Client: Which surface does my minibinder cover on the DUF1697 domain-containing protein from Nakamurella antarctica?

The target sequence is: MSRPPQHTSLRHGTMAPMTTYVALLRAVNVGGAKVSMTALREIALRQGWTNVSTYINSGNLLFDSLDGPIRAADLVSSGIEAAIDRHVAVVVRTPDQLAATLERSRELFAHDDDKHVAIAFLDRPVQPASLGQYDLERYVVDGAQVHLLYPTGLGNSKLTTPLIEKKLDAVATTRGRKTVMALVARASKQA

The starting binder is: EEEEDEEELIYELLYEEFRRFFWYYKKYGEEGDGKSLKELEKLIEKFEDYFDFDEIEEFLRMLRR

This is the structural model for those sequences.
Amino acid sequence: MSRPPQHTSLRHGTMAPMTTYVALLRAVNVGGAKVSMTALREIALRQGWTNVSTYINSGNLLFDSLDGPIRAADLVSSGIEAAIDRHVAVVVRTPDQLAATLERSRELFAHDDDKHVAIAFLDRPVQPASLGQYDLERYVVDGAQVHLLYPTGLGNSKLTTPLIEKKLDAVATTRGRKTVMALVARASKQA
Amino acid sequence: EEEEDEEELIYELLYEEFRRFFWYYKKYGEEGDGKSLKELEKLIEKFEDYFDFDEIEEFLRMLRR
């Protein structure tokens, strides 16, 4: 298959496709390490990224980038570490990945209140594994996500993000389904 | 955007009030008064829409140390 050569373009005028990402930062503001929403947006803008915004707090960053997802996650994490001298784990997703995750969550927990449902986003795909047995909580380990149900809320649960990370040997960033719904809406409109 | 700046201000105000409230109850509402701990847990749940799941989880974990 033959195509004519593209015209040489100025660096600023290139029409290369941008990818929309949502960066999910692991629990950044608890303890002593705090990144403001303004600082997080500035870190992204310094990468040359566009359509930069945050949602709820500094834990959810939206942006358009030419970088692949692994490099984008590394650039956010490195930018934060440079700013506050602390490592913050970062997981990134595209709008399509978030939408697919939300669809799967609704298949698994169709009759459950959104506030009782959460998703742990992993930094890598994992094989199904046991996270333990629980009287009330339910979970499904599904590739690069863990779907979670807390029928009576998070309260006393021992099915926690640190436990998930330990059992699966992966980084996890966990969000409630209501938050994922909002992120899908915002990120899909941007994409 | 102006909405993001307002949301950040609201979040910062809630976070600081919650942090002060949290440390007050941890210091003065400990196990000798289980009622105070339950009230703090209810407050965390009331404000859960303003924090990510990870943050709420860590707050609760700190209460139970």
């Amino acid at each position: 298959m033959s195509r004519p050569p593209q015209h040489t373009s100025l660096r600023h005028g290139t029409m290369a496709p941008m990818t929309t990402y949502v960066a999910l930062l692991r629990a950044v503001n608890v303890g002593g390490a705090k990144v403001s929403m303004t600082a997080l947006r500035e870190i992204a803008l310094r990468q040359g990224w566009t359509n930069v915004s945050t949602y709820i707090n500094s834990g959810n960053l939206l942006f358009d980038s030419l970088d692949g997802p692994i490099r984008a996650a590394d650039l956010v994490s490195s930018g934060i570490e440079a700013a506050i001298d602390r490592h913050v784990a970062v997981v990134v997703r595209t709008p399509d990945q978030l939408a697919a995750t939300l669809e799967r969550s609704r298949e698994l927990f169709a009759h459950d209140d959104d506030k009782h449902v959460a998703i742990a986003f992993l930094d890598r795909p994992v094989q199904p594994a046991s996270l333990g047995q629980y009287d009330l909580e339910r979970y499904v380990v599904d590739g690069a996500q863990v779907h979670l149900l807390y029928p009576t809320g998070l309260g006393n649960s021992k099915l926690t993000t640190p436990l998930i990370e330990k059992k699966l040997d992966a980084v996890a960033t966990t969000r409630g389904r209501k938050t994922v719904m909002a992120l899908v809406a915002r990120a899909s409109k941007q994409a | 955007e102006e909405e993001e700046d307002e949301e950040e201000l609201i979040y910062e105000l809630l976070y600081e009030e919650f942090r002060r409230f949290f440390w007050y109850y941890k210091k003065y509402g400990e196990e000798g008064d289980g009622k105070s701990l339950k009230e703090l847990e209810k407050l965390i749940e009331k404000f859960e829409d303003y924090f990510d799941f990870d943050e709420i989880e860590e707050f609760l974990r700190m209460l139970r140390r």

Consultant: The binder's first helix lies along target N29, M37, T38 and R41. Its third helix and the preceding loop cover the strand carrying target T174 and R175, and the loops around target V30 and L154. Every structure and outcome here is computed, with no binding measurements behind it. Each design is compared with the baseline, the best one so far.

Client: What happens with Y11K in the first helix and R64D in the third?

Consultant: Predicted affinity is about the same, so the baseline stays. Lysine keeps the tyrosine's hydrogen bond to target N29 and its contact with target N57, but leaves target M37. Aspartate loses the arginine's hydrogen bonds to target G155 and N156. Those contacts may be dispensable, or offset by gains elsewhere.

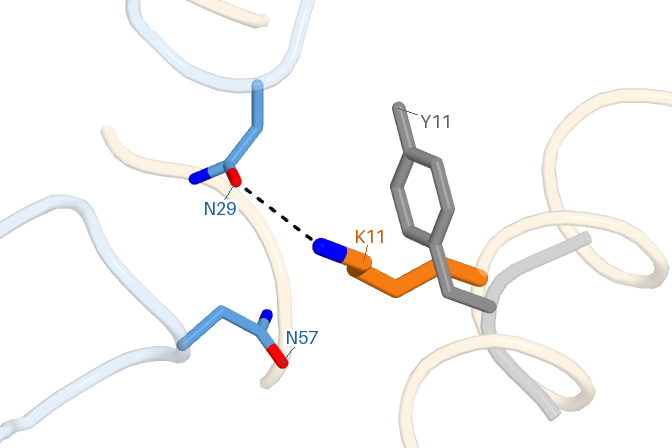
Y11K near target N29 and N57, with the old binder laid onto the new pose, the old side chain gray, the new one orange and target residues blue. Only one of the repeated predictions is pictured each time, with dashes for its possible hydrogen bonds; the description keeps to bonds found in a majority of the models.

Client: What about the replacements E4D in the first helix and F53V in the third?

Consultant: They are expected to enhance affinity, and both enter the baseline. Binder position 4 trades a salt bridge with target R41 for hydrogen bonds to target T38. Valine gives up the ring's contacts with target A118 and Y150, stays against target L154, T174 and R175, and adds a backbone-to-backbone hydrogen bond with that threonine. The binder repositions, so a smaller side chain may let it approach the strand, though either replacement could be responsible.

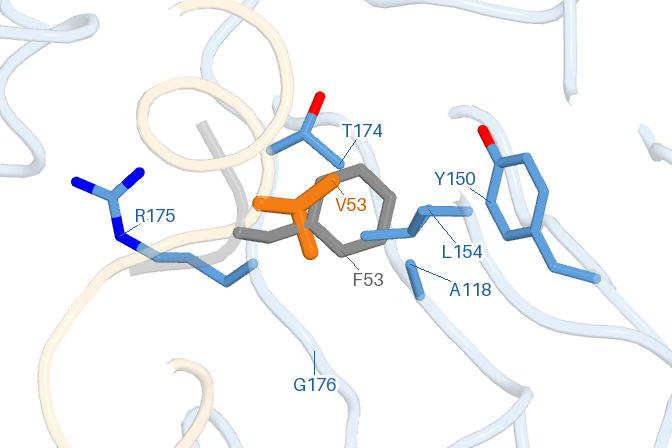
F53V among target A118, Y150, L154, T174 and R175.

Client: And E1N, E48L, D52N and M62E together?

Consultant: The modelled interface improves, and all four are carried forward. In the loop before the third helix, binder N52 keeps the aspartate's hydrogen bond to target N60 and exchanges its salt bridge with target R175 for a hydrogen bond. Binder E62 reaches the backbone of target G31, where methionine had no lasting contact. Binder positions 1 and 48 only graze the target, before and after. The credit cannot be divided.

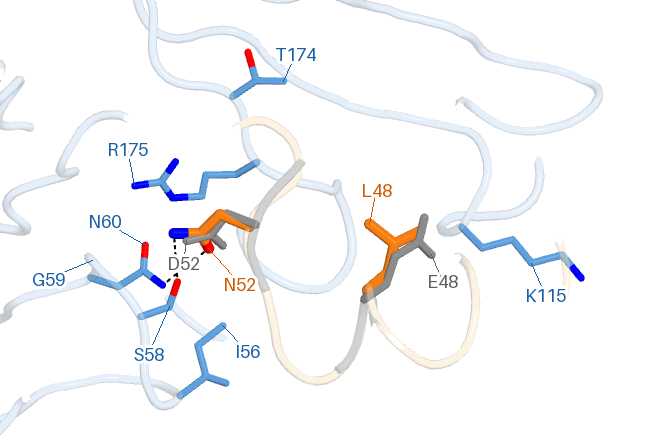
D52N and E48L, with target N60, K115 and R175.

Client: How do E41K in the second helix and N52H fare?

Consultant: They are expected to reduce affinity greatly, with no reliable placement of the binder. Binder E41 accepts hydrogen bonds from the backbone of target L154 and G155, which a lysine side chain cannot do. Histidine may also fit poorly between target N60 and R175, but the new contacts are unknown.

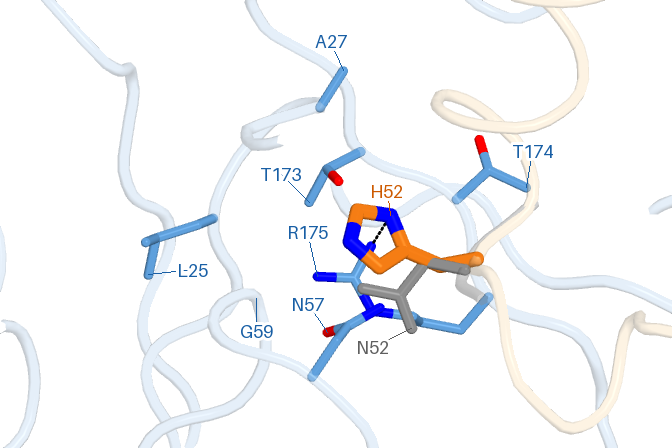
N52H near target A27, G59 and R175.

Client: Suppose the design has I44S, V53A and E57N.

Consultant: It is predicted to bind far more weakly, and its position is uncertain. In the baseline, binder I44 and V53 both rest against target L154, while binder E57 hydrogen-bonds to the side chain and backbone of target T161. Shrinking all three plausibly removes hydrophobic cover and polar reach at once.

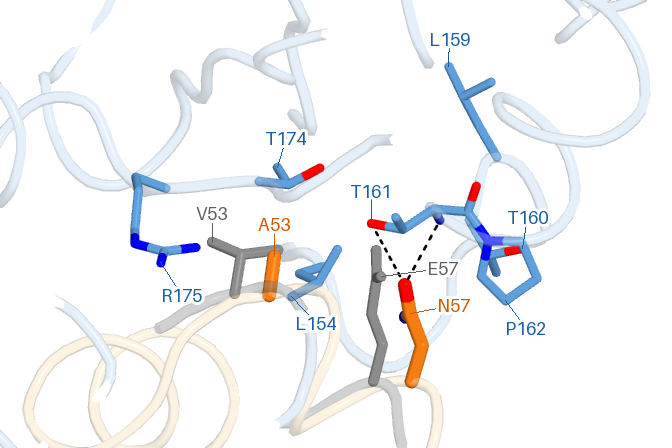
E57N and V53A, with target L154, T161 and R175.

Client: What do Y25N in the first helix and D54W in the third do?

Consultant: The modelled interface deteriorates sharply, leaving no trustworthy arrangement. Binder Y25 has no persistent target contact in this baseline. Binder D54, however, hydrogen-bonds to target A27, T173 and T174 and forms a salt bridge with target R175. Replacing that small carboxylate with bulky tryptophan is the likelier cause.

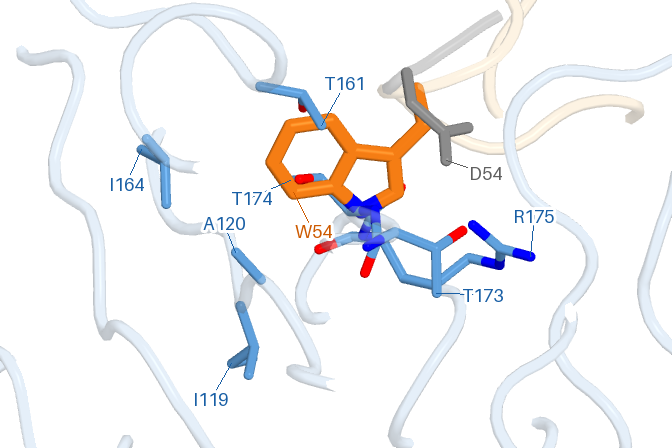
D54W near target T161, T173 and R175, with the variant laid onto the earlier design's pose.

Client: And I44A with D54F?

Consultant: A large loss of affinity is predicted, and the model cannot settle on a complex. Phenylalanine offers neither the charge nor the side-chain hydrogen bonds of binder D54, and alanine has less surface for covering target L154. Both aromatics at binder position 54 suggest a need for aspartate, although neither appears alone.

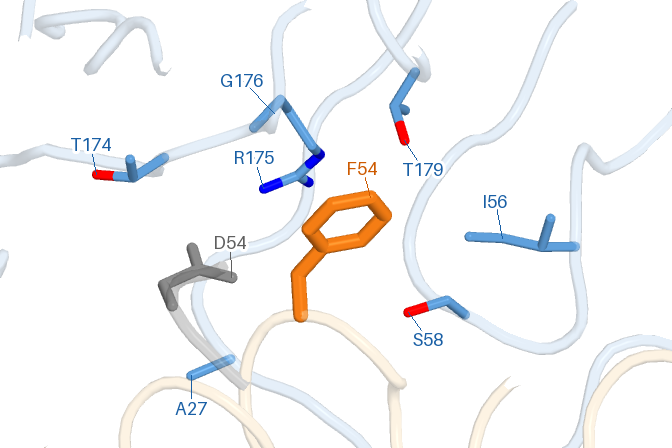
D54F near target A27, T174 and R175, with the variant laid onto the earlier design's pose.

Client: What about the neighbouring replacements N52K and V53E?

Consultant: This design is predicted to bind much more weakly, with no dependable binding geometry. Lysine would bring positive charge to target R175, where asparagine makes a hydrogen bond. Glutamate would put a charge where valine meets the hydrophobic target L154. Either could be costly.

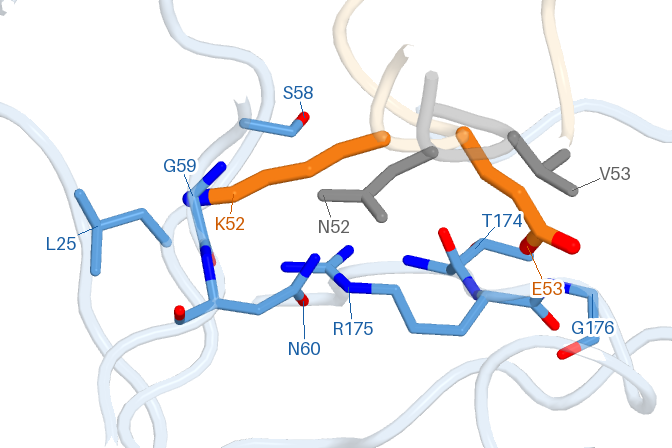
V53E and N52K near target N60, T174 and R175, with the variant laid onto the earlier design's pose.

Client: What if N52K comes with F51M, in the same loop?

Consultant: The pair is expected to reduce affinity greatly. Binder K52 loses the hydrogen bonds to target N60 and R175 and lies against target G59, close to the arginine's like charge. Binder position 51 only brushes the target with either residue. The binder also moves, and its E41 loses hold of the target's L154 loop.

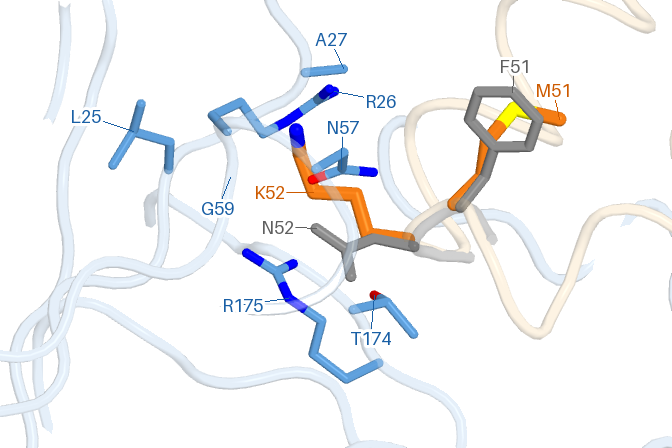
N52K and F51M, with target N57, G59 and R175.

Client: How about Y11S in the first helix and L60I in the third?

Consultant: Tighter binding is predicted, and this becomes the baseline. Serine hydrogen-bonds to target N57, which tyrosine simply leaned against. Binder E7 gains contact with the same asparagine, and binder E8 with target M37, perhaps because removing the ring lets the helix settle. Isoleucine touches target G155 more lightly than leucine, and its share of the gain is unclear.

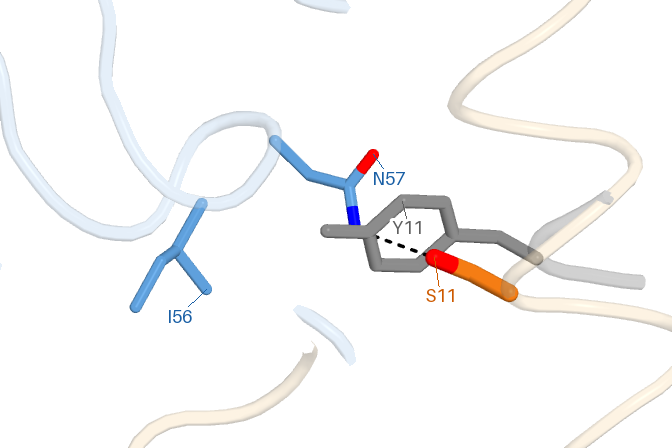
Y11S beside target I56 and N57.

Client: What comes of F22Y in the first helix with F51M?

Consultant: The modelled interface deteriorates greatly, and the direct contacts don't explain why. Binder position 22 stays clear of the target, and position 51 skims target I56 before and after. Elsewhere, binder E7 leaves target N57 and binder Y25 loses a hydrogen bond to target N156. The phenylalanines may support the binder's own shape.

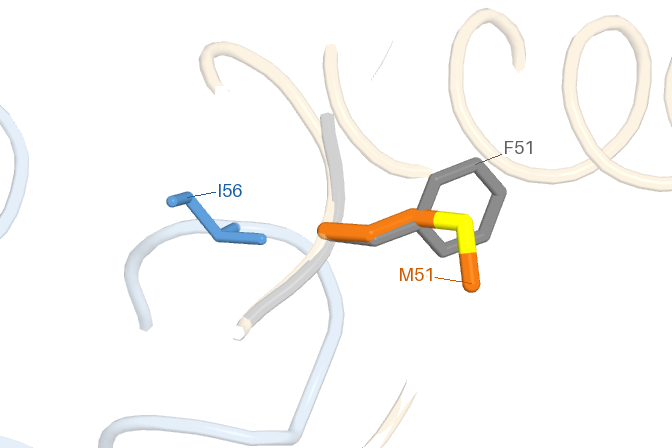
F51M beside target I56.

Client: And F51L with E57V?

Consultant: Affinity is expected to fall steeply, and no convincing complex emerges. Valine cannot reproduce the side-chain hydrogen bonding of binder E57 at target T161. The design also removes binder F51, as two other much weaker designs do, so the cause remains ambiguous.

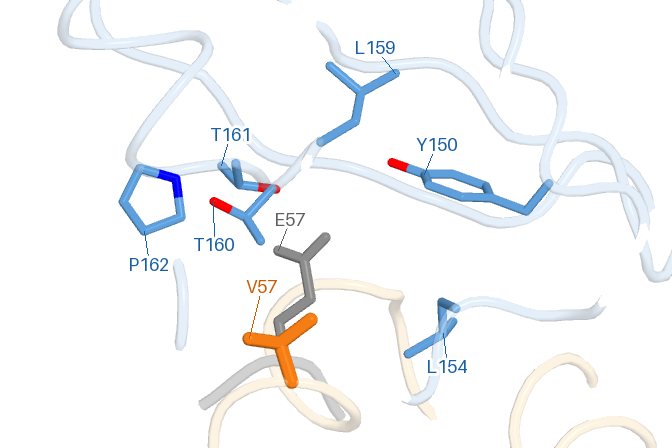
E57V near target T160, T161 and P162.

Client: What about E41L and N52D?

Consultant: Much weaker binding is predicted. Binder D52 looks comfortable, hydrogen-bonding to target S58 and N60 and restoring the salt bridge with target R175. Leucine touches target G155 but loses the glutamate's hydrogen bonds to that loop's backbone. Since earlier baselines tolerate aspartate at binder position 52, E41L is the stronger suspect.

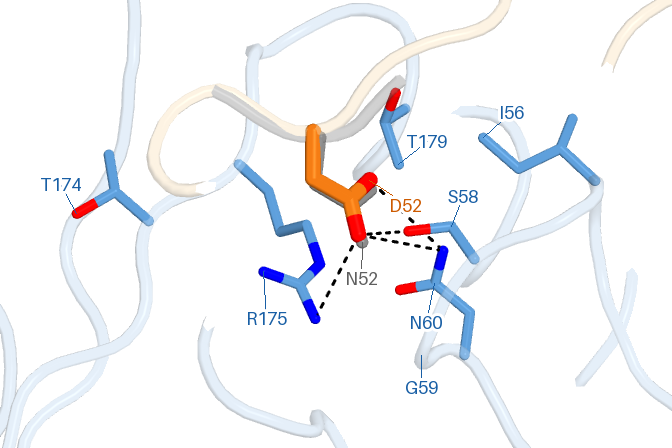
N52D among target S58, N60 and R175.

Client: How do F59I and R61F in the third helix compare?

Consultant: Predicted affinity is essentially unchanged, and neither is kept. Isoleucine covers target V30 as phenylalanine does, suggesting that this hydrophobic contact needs no ring. Binder position 61 makes no lasting contact with either side chain.

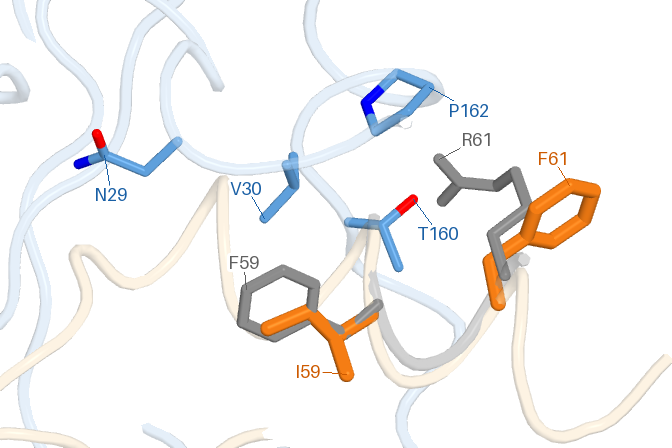
F59I and R61F, with target N29, V30, T160 and P162.

Client: And E8M in the first helix with Y50D in the second?

Consultant: The modelled interface deteriorates severely. Binder E8 lies against target M37, whereas methionine only grazes target S36, so extra hydrophobicity buys no packing here. Binder position 50 stays marginal near target I56 and N57. Binder D4 loses its contacts with target M37 and R41, suggesting a loosened first helix, which either replacement might cause.

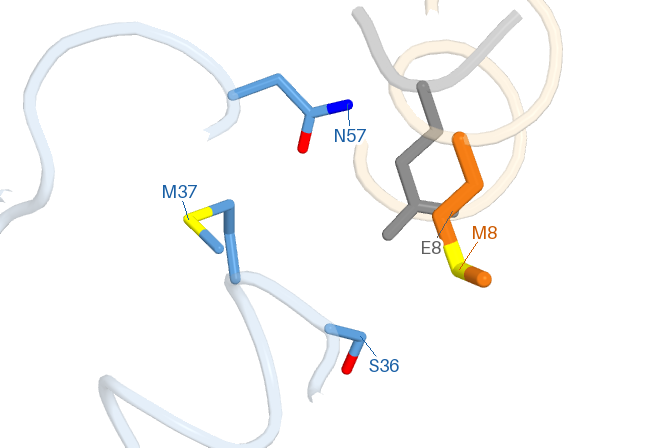
E8M near target S36, M37 and N57.

Client: What do E45D, K46E and F47M in the second helix do?

Consultant: They are expected to enhance affinity, and all three join the baseline. The direct contacts offer little explanation: aspartate still touches target K115 but loses the glutamate's salt bridge, and binder positions 46 and 47 remain off the interface. The benefit may be indirect, since binder E55 gains a hydrogen bond to the backbone of target V28 and binder I60 settles against target G155.

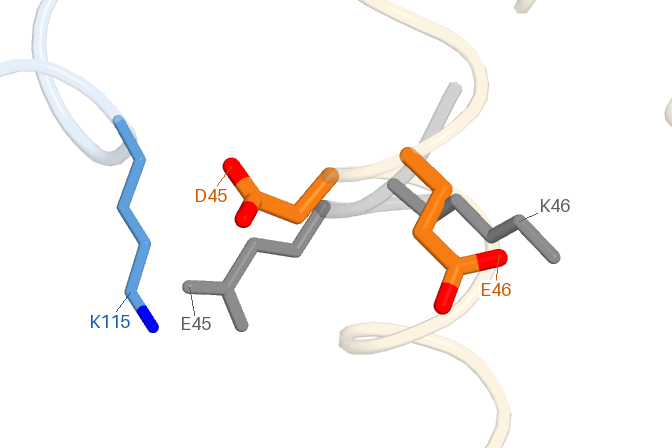
E45D and K46E, with target K115.

Client: What about D5E in the first helix with N52K?

Consultant: That design is predicted to bind more weakly, so the baseline stands. Binder position 5 has no regular target contact either way. Lysine finds a hydrogen bond to the backbone of target L25, but gives up those to target N60 and R175 and sits near the arginine's positive charge. Repulsion would fit all three designs containing N52K.

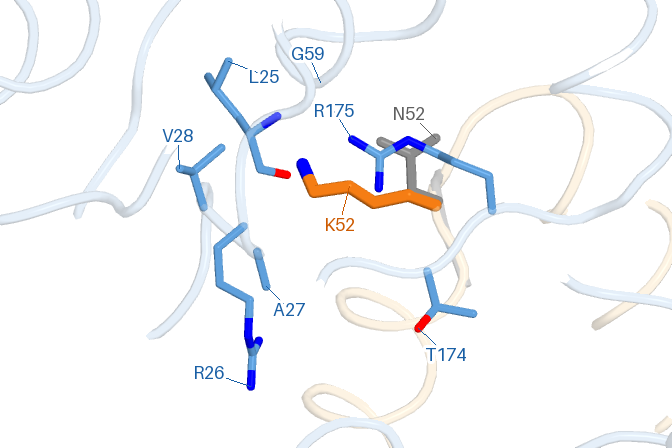
N52K among target L25, A27, G59 and R175.

Client: Which design is best overall?

Consultant: The baseline combining E1N, E4D, Y11S, E45D, K46E, F47M, E48L, D52N, F53V, L60I and M62E. It is predicted to bind far more tightly than the starting binder, with a confidently modelled interface.

Its sequence is: NEEDDEEELISELLYEEFRRFFWYYKKYGEEGDGKSLKELEKLIDEMLDYFNVDEIEEFIRELRR

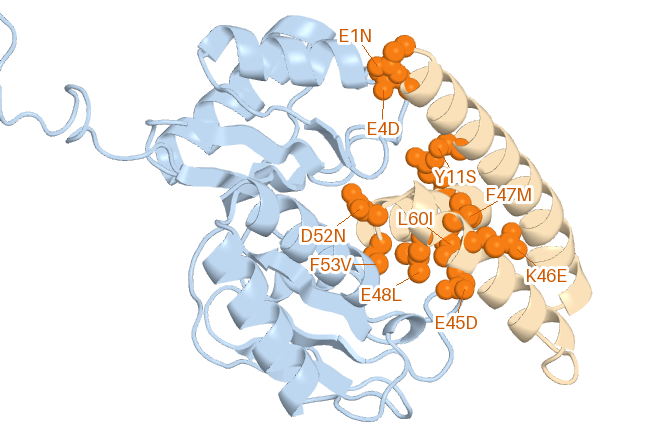
The whole final complex, with the target pale blue, the binder pale orange and side chains that differ from the start as orange spheres.

Client: So what does this target want from a binder?

Consultant: The predictions favor a compact set of side chains around target T174 and R175: asparagine at binder position 52, with aspartate plausible too, valine at 53 and aspartate at 54. On either side, they favor glutamates at binder positions 41 and 57, hydrogen-bonding to the target's L154 loop and T161. Hydrophobic residues suit binder position 44, over target L154, and position 59, over target V30. In the binder's first helix, D4, E7, E8 and a small polar S11 suit the patch formed by target M37, T38, R41 and N57.

They disfavor lysine or histidine at binder position 52, alanine or glutamate at 53, aromatics at 54, smaller residues at 44, and losing either anchoring glutamate. Binder F51, which rests against target N29 in the final model, also seems worth keeping. Because replacements always come in groups here, each preference for a single position is an inference.